Side-chain replacements in a minibinder against a DUF2960 protein

The binder covered two helices of a DUF2960 domain-containing protein and the short loop between them, a surface of hydrophobic side chains mixed with charged ones. Every structure and change in binding described here was predicted by computation, and none was measured.

Target sequence: MARTILYTYKEEEKELTFSYQEYHSIQEAVAAAEGIDITAYLKMEQQIEAVTRDKKAVRDYRDNHFRKLGFGRITLAQKENRGVGKK

Starting binder, 65 residues: NNHGKKSAKELKEELKREERQFKQLLRESGSKKARKEIISLYKDAVQTVMDRIRERMAEEAAENQ

The two are predicted to dock like this:
Amino acid sequence: MARTILYTYKEEEKELTFSYQEYHSIQEAVAAAEGIDITAYLKMEQQIEAVTRDKKAVRDYRDNHFRKLGFGRITLAQKENRGVGKK
Amino acid sequence: NNHGKKSAKELKEELKREERQFKQLLRESGSKKARKEIISLYKDAVQTVMDRIRERMAEEAAENQ
Repeated sequence: MARTILYTYKEEEKELTFSYQEYHSIQEAVAAAEGIDITAYLKMEQQIEAVTRDKKAVRDYRDNHFRKLGFGRITLAQKENRGVGKK
Repeated sequence: NNHGKKSAKELKEELKREERQFKQLLRESGSKKARKEIISLYKDAVQTVMDRIRERMAEEAAENQ
């Protein structure tokens, strides 16, 4: 199933179609789209998860790292029908 | 044992374990670029764990009030 990511990279707004069959997360997908190798980062993220077992700590580490890479907000586009009843 | 939460003391011990793993990764790195990347990633990881330690210490101190 193809999904759409909305993200900012170096203050440029972008859109990316991806599949969870190809990537485990939207972060993985946008890094690949920009040609950024995050293999070492992912290993360290896993260590932080194992050490803290704290979703907030993992999220904070991820957000800080991707900001330093040049990303702003990275979100999964929502289906239009949840917003159809709102104008 | 706290479900999904570690004490400040436990986090300090895990930080020491993380340092040993970091040193191993440095010994295994084969390029100057890879070493710089690993050092930067580790510095950020230490800061993240240190922030959690500070939060746990404050929570534990408040629990003793």

The binder's second helix laid L41, A45, T48 and V49 across a target patch that included M44, I48, V51 and Y61. On either side, binder D44 and R52 formed salt bridges with target K68 and D54, respectively. The binder's first helix and the loop before it reached target V51 and T52. Each mutant was made from, and compared with, the current lead, meaning the best design up to that point.

L25->M, in the first helix, made the modelled interaction much stronger. Leucine had only grazed target M44, whereas methionine rested against target K43 and M44, and binder Y42 also settled onto M44. The longer, more flexible side chain probably filled space that leucine could not reach. This mutant became the current lead.

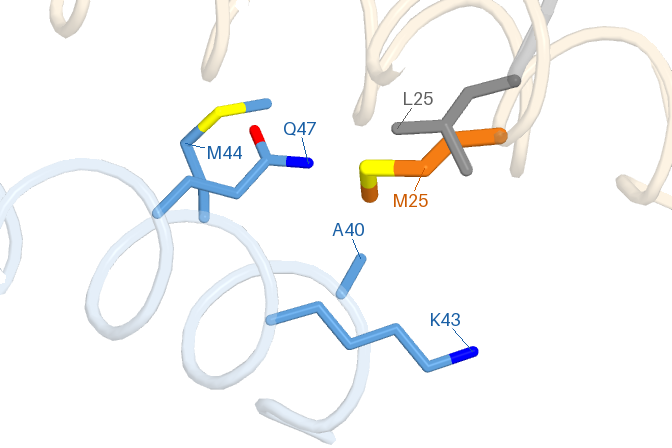
L25->M near target A40, K43, M44 and Q47, with the old side chain gray, the new one orange and target residues blue. Dashes in these pictures mark polar contacts in a single prediction; the discussion ignores those that don't recur across predictions.

With E18->R + L41->Y, the modelled interaction became much weaker. Binder E18 had lightly brushed the target, while L41 had nestled against target A40, Y41 and M44. The mutant could not be placed reliably, so its contacts were unknown. Tyrosine may have been too bulky, but the charge reversal could also have contributed.

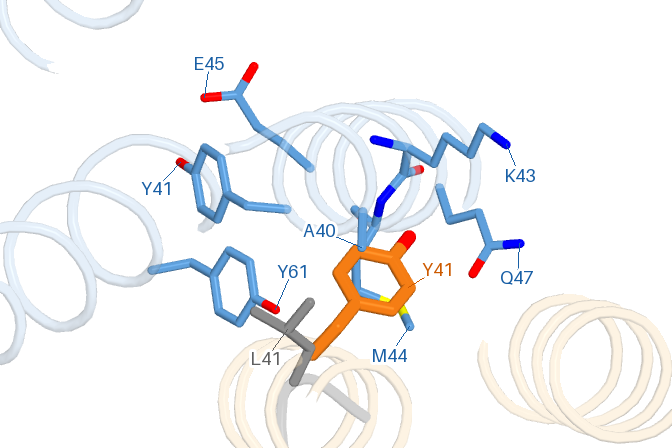
L41->Y, overlaid on the earlier design's pose, near target A40, Y41, M44 and Y61.

T48->V left the modelled interaction about the same. Valine resembles threonine in shape and lay against the same target residues, A57 and Y61, although binder L11 lost contact with target T52. The threonine hydroxyl apparently contributed little.

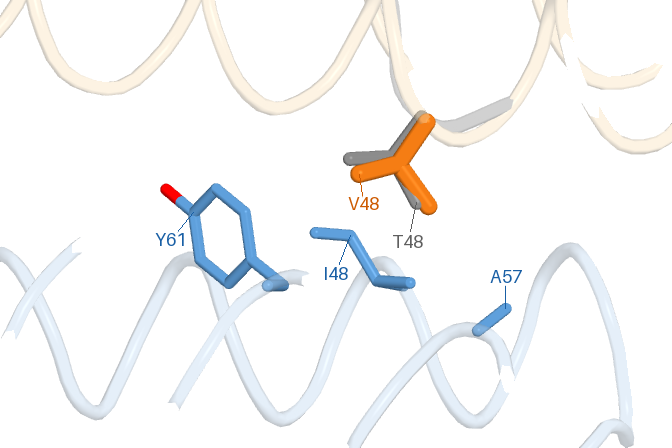
T48->V beside target I48, A57 and Y61.

Y42->L + E55->M greatly weakened the modelled interaction. In the second helix, leucine scarcely reached target M44, which the tyrosine ring had covered. Methionine removed a negative charge near target D54 but found no lasting contact. Binder F22 gained contact with M44. Losing the ring may have outweighed these changes, though neither replacement was tested alone.

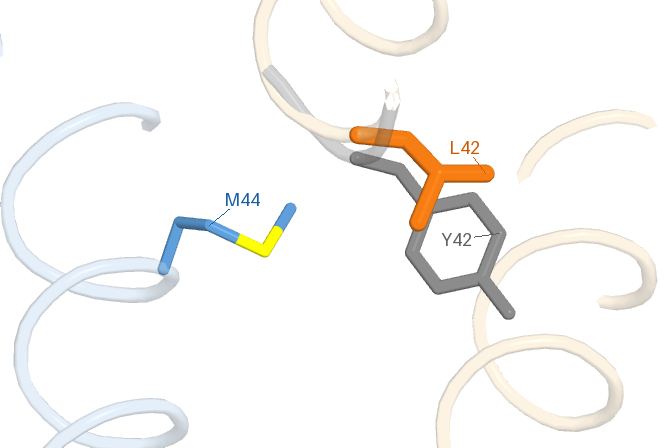
Y42->L beside target M44.

The modelled interaction got weaker with A45->W. Alanine had fitted against target M44, I48 and Y61. Tryptophan kept those neighbours, added target Q47 and V51, and hydrogen-bonded to the M44 backbone. The extra contacts did not explain the loss, but a large ring may have strained the close fit between the helices.

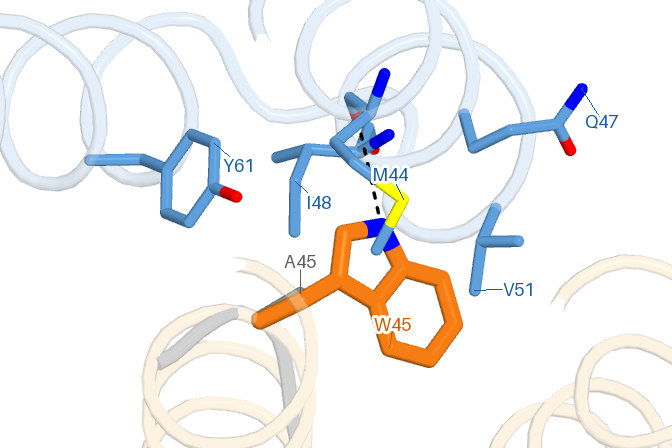
A45->W among target M44, Q47, I48, V51 and Y61.

K6->P, in the binder's opening loop, made the modelled interaction far weaker. Lysine had hydrogen-bonded to the backbone of target A50 and V51. Proline cannot donate such bonds and lay against target D54 instead. Binder E10 gained a salt bridge to target R53, while binder Y42 and A45 lost target M44, suggesting that the rigid residue had shifted the whole binder.

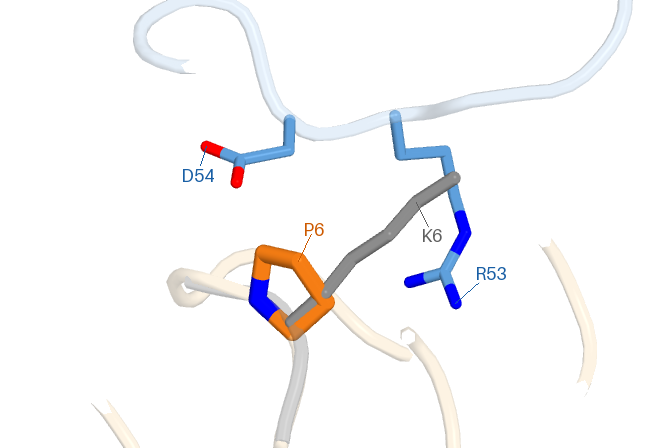
K6->P near target R53 and D54, with the old binder overlaid on the new pose.

K6->W + A45->W weakened the modelled interaction sharply. Binder W6 leaned on target T52 and R53 without lysine's hydrogen bonds, W45 made the same contacts as before, and binder V49 lost target V51. The drop exceeded that of A45->W alone, so the loop replacement probably added a cost in this combination.

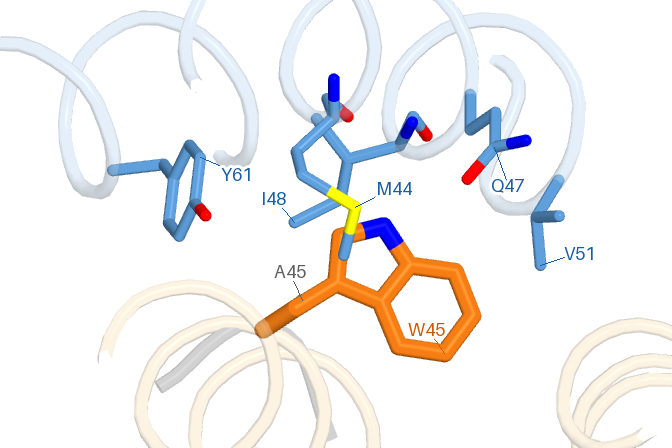
A45->W in the double mutant, with target M44, Q47, I48, V51 and Y61.

After R52->K, the modelled interaction was much weaker. Arginine had lain against target D54 and formed a salt bridge with it, whereas the lysine mutant had no dependable placement. Since both residues are positive, arginine's reach and broad hydrogen-bonding group may have mattered beyond its charge.

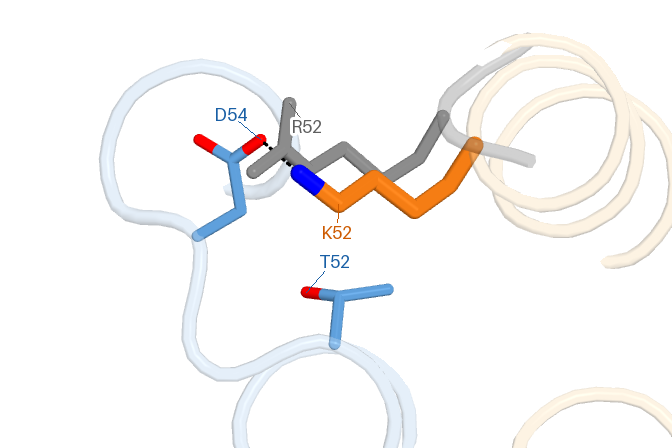
R52->K near target T52 and D54.

D44->S produced a far weaker modelled interaction. Serine still touched target Y61, but it offered target K68 only a hydrogen bond where aspartate had made a salt bridge. This end of the site appeared to favor a negative charge over a neutral polar group.

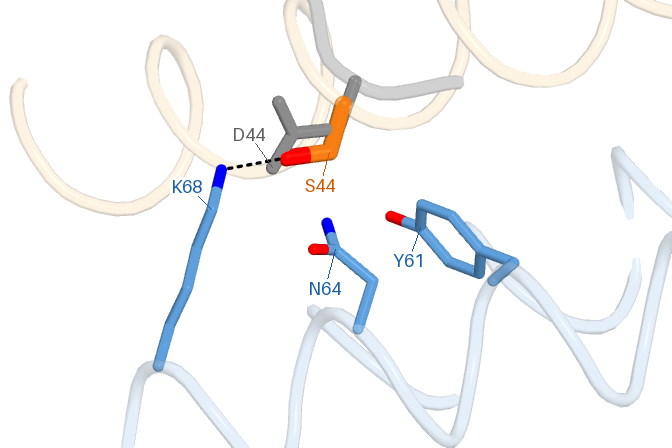
D44->S beside target Y61, N64 and K68.

The modelled interaction weakened greatly with Y42->F + D44->V, and no trustworthy arrangement of the complex emerged. Phenylalanine removed the hydroxyl from the ring that had met target M44, and valine removed the charge that had paired with target K68. The serine mutant made the lost charge the likelier cause, without clearing phenylalanine.

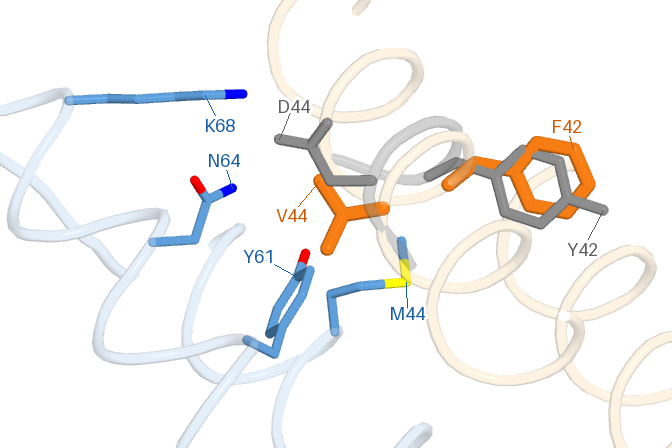
Y42->F + D44->V, overlaid on the earlier design's pose, near target M44, Y61, N64 and K68.

Q21->F, in the first helix, strengthened the modelled interaction. Glutamine had just skimmed target Q47, while phenylalanine spread over target K43, M44 and Q47. Its ring plausibly covered the methionine and the nonpolar stems of the other side chains. Although binder Y42 lost its contact with M44, this mutant became the current lead, keeping M25.

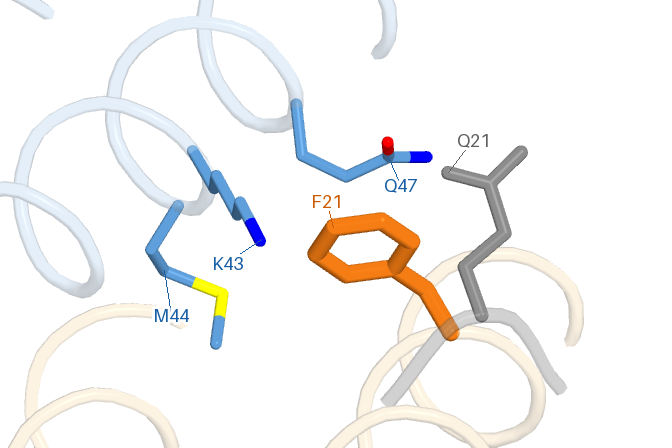
Q21->F beside target K43, M44 and Q47.

With E14->G + E18->L, the modelled interaction grew stronger. Glycine gave up most of glutamate's contact with target V51, leucine only brushed target M44 and Q47, and binder K6 lost its hydrogen bonds to the target backbone. These contacts did not account for the gain. Removing negative charges beside a hydrophobic surface may have helped. Both replacements were carried forward in the current lead.

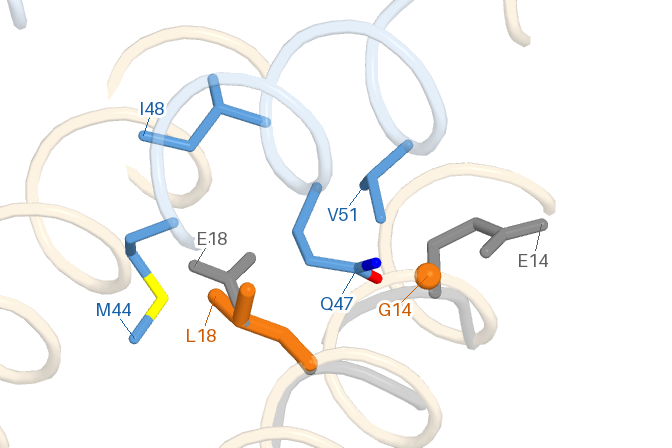
E14->G + E18->L near target M44, Q47, I48 and V51.

F21->S made little difference to the modelled interaction. Serine kept target Q47 but gave up K43 and M44, while binder M25 regained contact with M44 and perhaps compensated. The ring that had helped earlier therefore seemed dispensable in this background. The current lead retained F21.

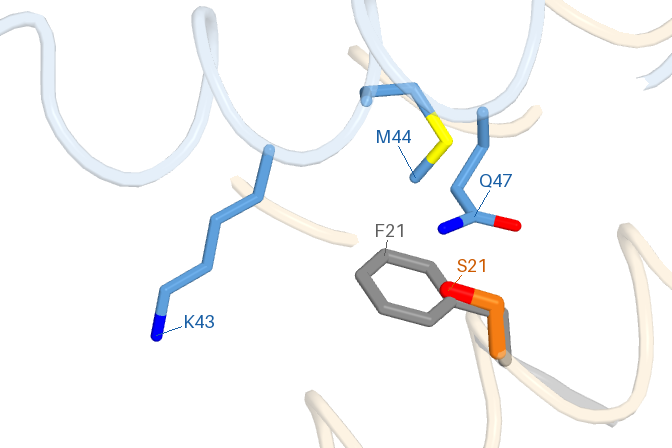
F21->S beside target K43, M44 and Q47.

The modelled interaction held steady with K12->I + K23->L. Neither first-helix position made lasting contact with the target before or after, so the new hydrophobic side chains presumably had no target surface to cover.

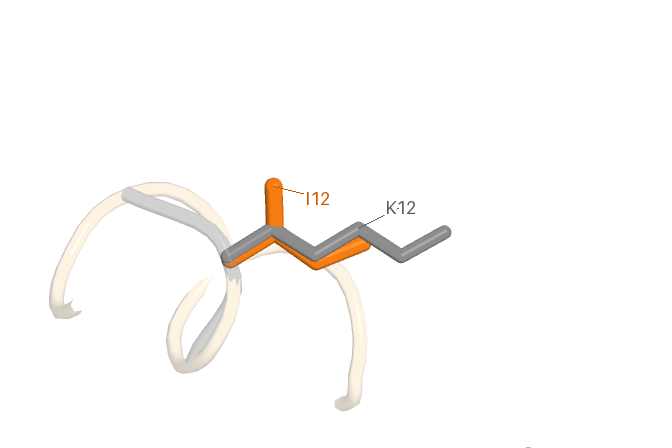
K12->I, with no target residue close enough to be drawn.

L18->K + R52->K left the modelled interaction much weaker. Binder K18 lay against target Q47 and V51 and hydrogen-bonded to Q47, while binder F21 lost target K43. Here K52 kept the salt bridge to target D54, so the contacts offered no clear explanation. R52->K had been costly alone, but a charge beside hydrophobic V51 may also have hurt.

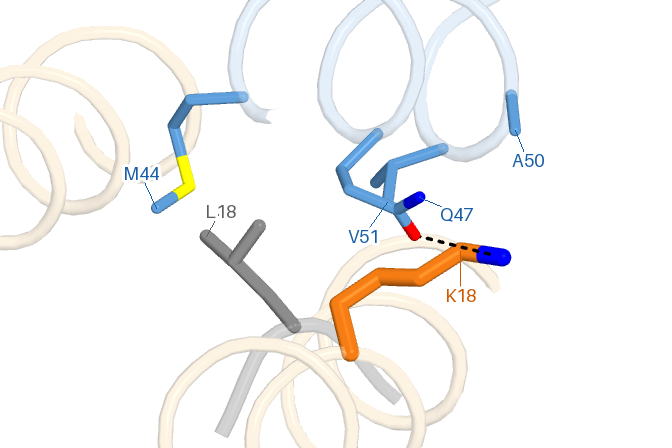
L18->K near target M44, Q47, A50 and V51.

Q24->R had no appreciable effect on the modelled interaction. Although this position neighboured binder M25, neither glutamine nor arginine steadily engaged the target, and the added charge apparently found no partner there.

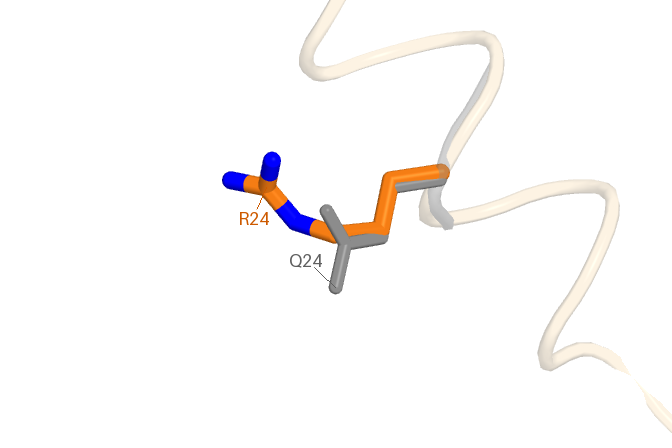
Q24->R, with no target residue near enough to be shown.

After L18->I, the modelled interaction was essentially unchanged. Isoleucine settled against target I48 and V51, where leucine had only skimmed M44 and Q47, and binder D44 gained a hydrogen bond to target N64. However, binder M25, L41 and V49 lost target K43, M44 and V51, respectively. The gains and losses may have cancelled, and L18 stayed.

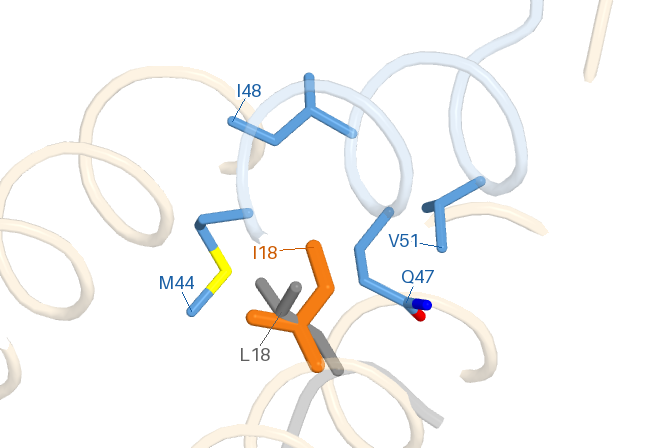
L18->I among target M44, Q47, I48 and V51.

K6->L + K33->R kept the modelled interaction at about the same strength. Leucine preserved lysine's contact with target T52 and added R53, while binder V49 lost target V51. Position 33, in the second helix, made no steady contact either way. Binder K6 had already lost its hydrogen bonds in the current lead, which may explain why it could be replaced.

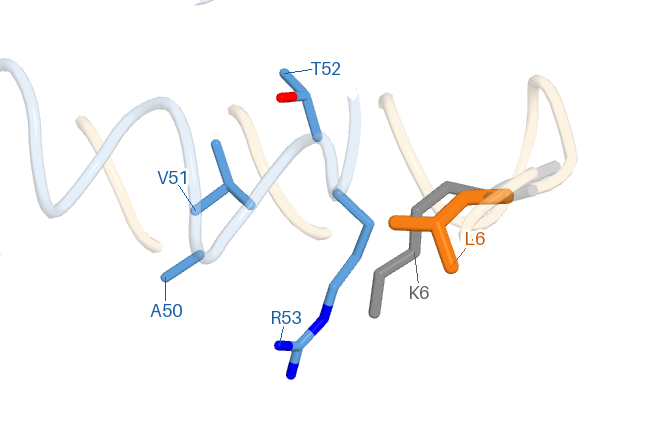
K6->L near target A50, V51, T52 and R53.

With K6->I, the modelled interaction was neither clearly stronger nor weaker. Isoleucine only grazed target V51 and T52, whereas lysine had rested on T52, and binder D44 gained a hydrogen bond to target N64. The loop side chain again seemed to contribute little in this background, and lysine was kept.

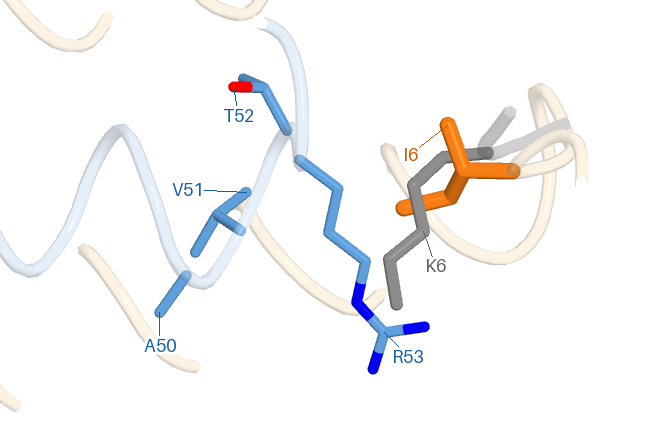
K6->I near target A50, V51, T52 and R53.

The best design overall carried E14->G + E18->L + Q21->F + L25->M. Its modelled interaction was much stronger than that of the starting binder, and its interface was predicted with confidence.

Final sequence: NNHGKKSAKELKEGLKRLERFFKQMLRESGSKKARKEIISLYKDAVQTVMDRIRERMAEEAAENQ

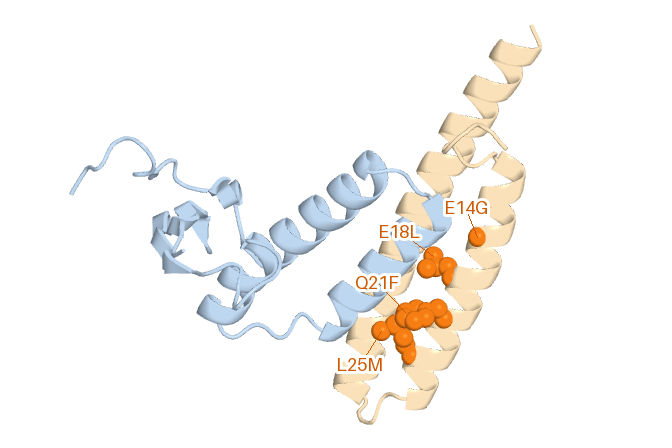
The final complex, with the target pale blue, the binder pale orange and the side chains that differ from the start as orange spheres.

Against this target, the predictions favored a closely fitting hydrophobic face flanked by salt bridges. On the binder's second helix, that meant leucine at 41 against target A40, Y41 and M44, a small alanine at 45 against M44, I48 and Y61, and threonine or valine at 48 against A57 and Y61. Aspartate at 44 suited target K68, and arginine at 52 suited target D54, where lysine was a poor substitute.

On the first helix, they favored methionine at 25 near target K43. Phenylalanine at 21 improved on glutamine, although serine later did about as well. Glycine at 14 and leucine at 18 were preferred to glutamates as a pair, with isoleucine also acceptable at 18. Binder position 6 tolerated leucine or isoleucine once its hydrogen bonds were gone, and replacements away from the target changed little. The predictions argued against tryptophan at 45, proline at 6, and giving up either the aspartate at 44 or the arginine at 52.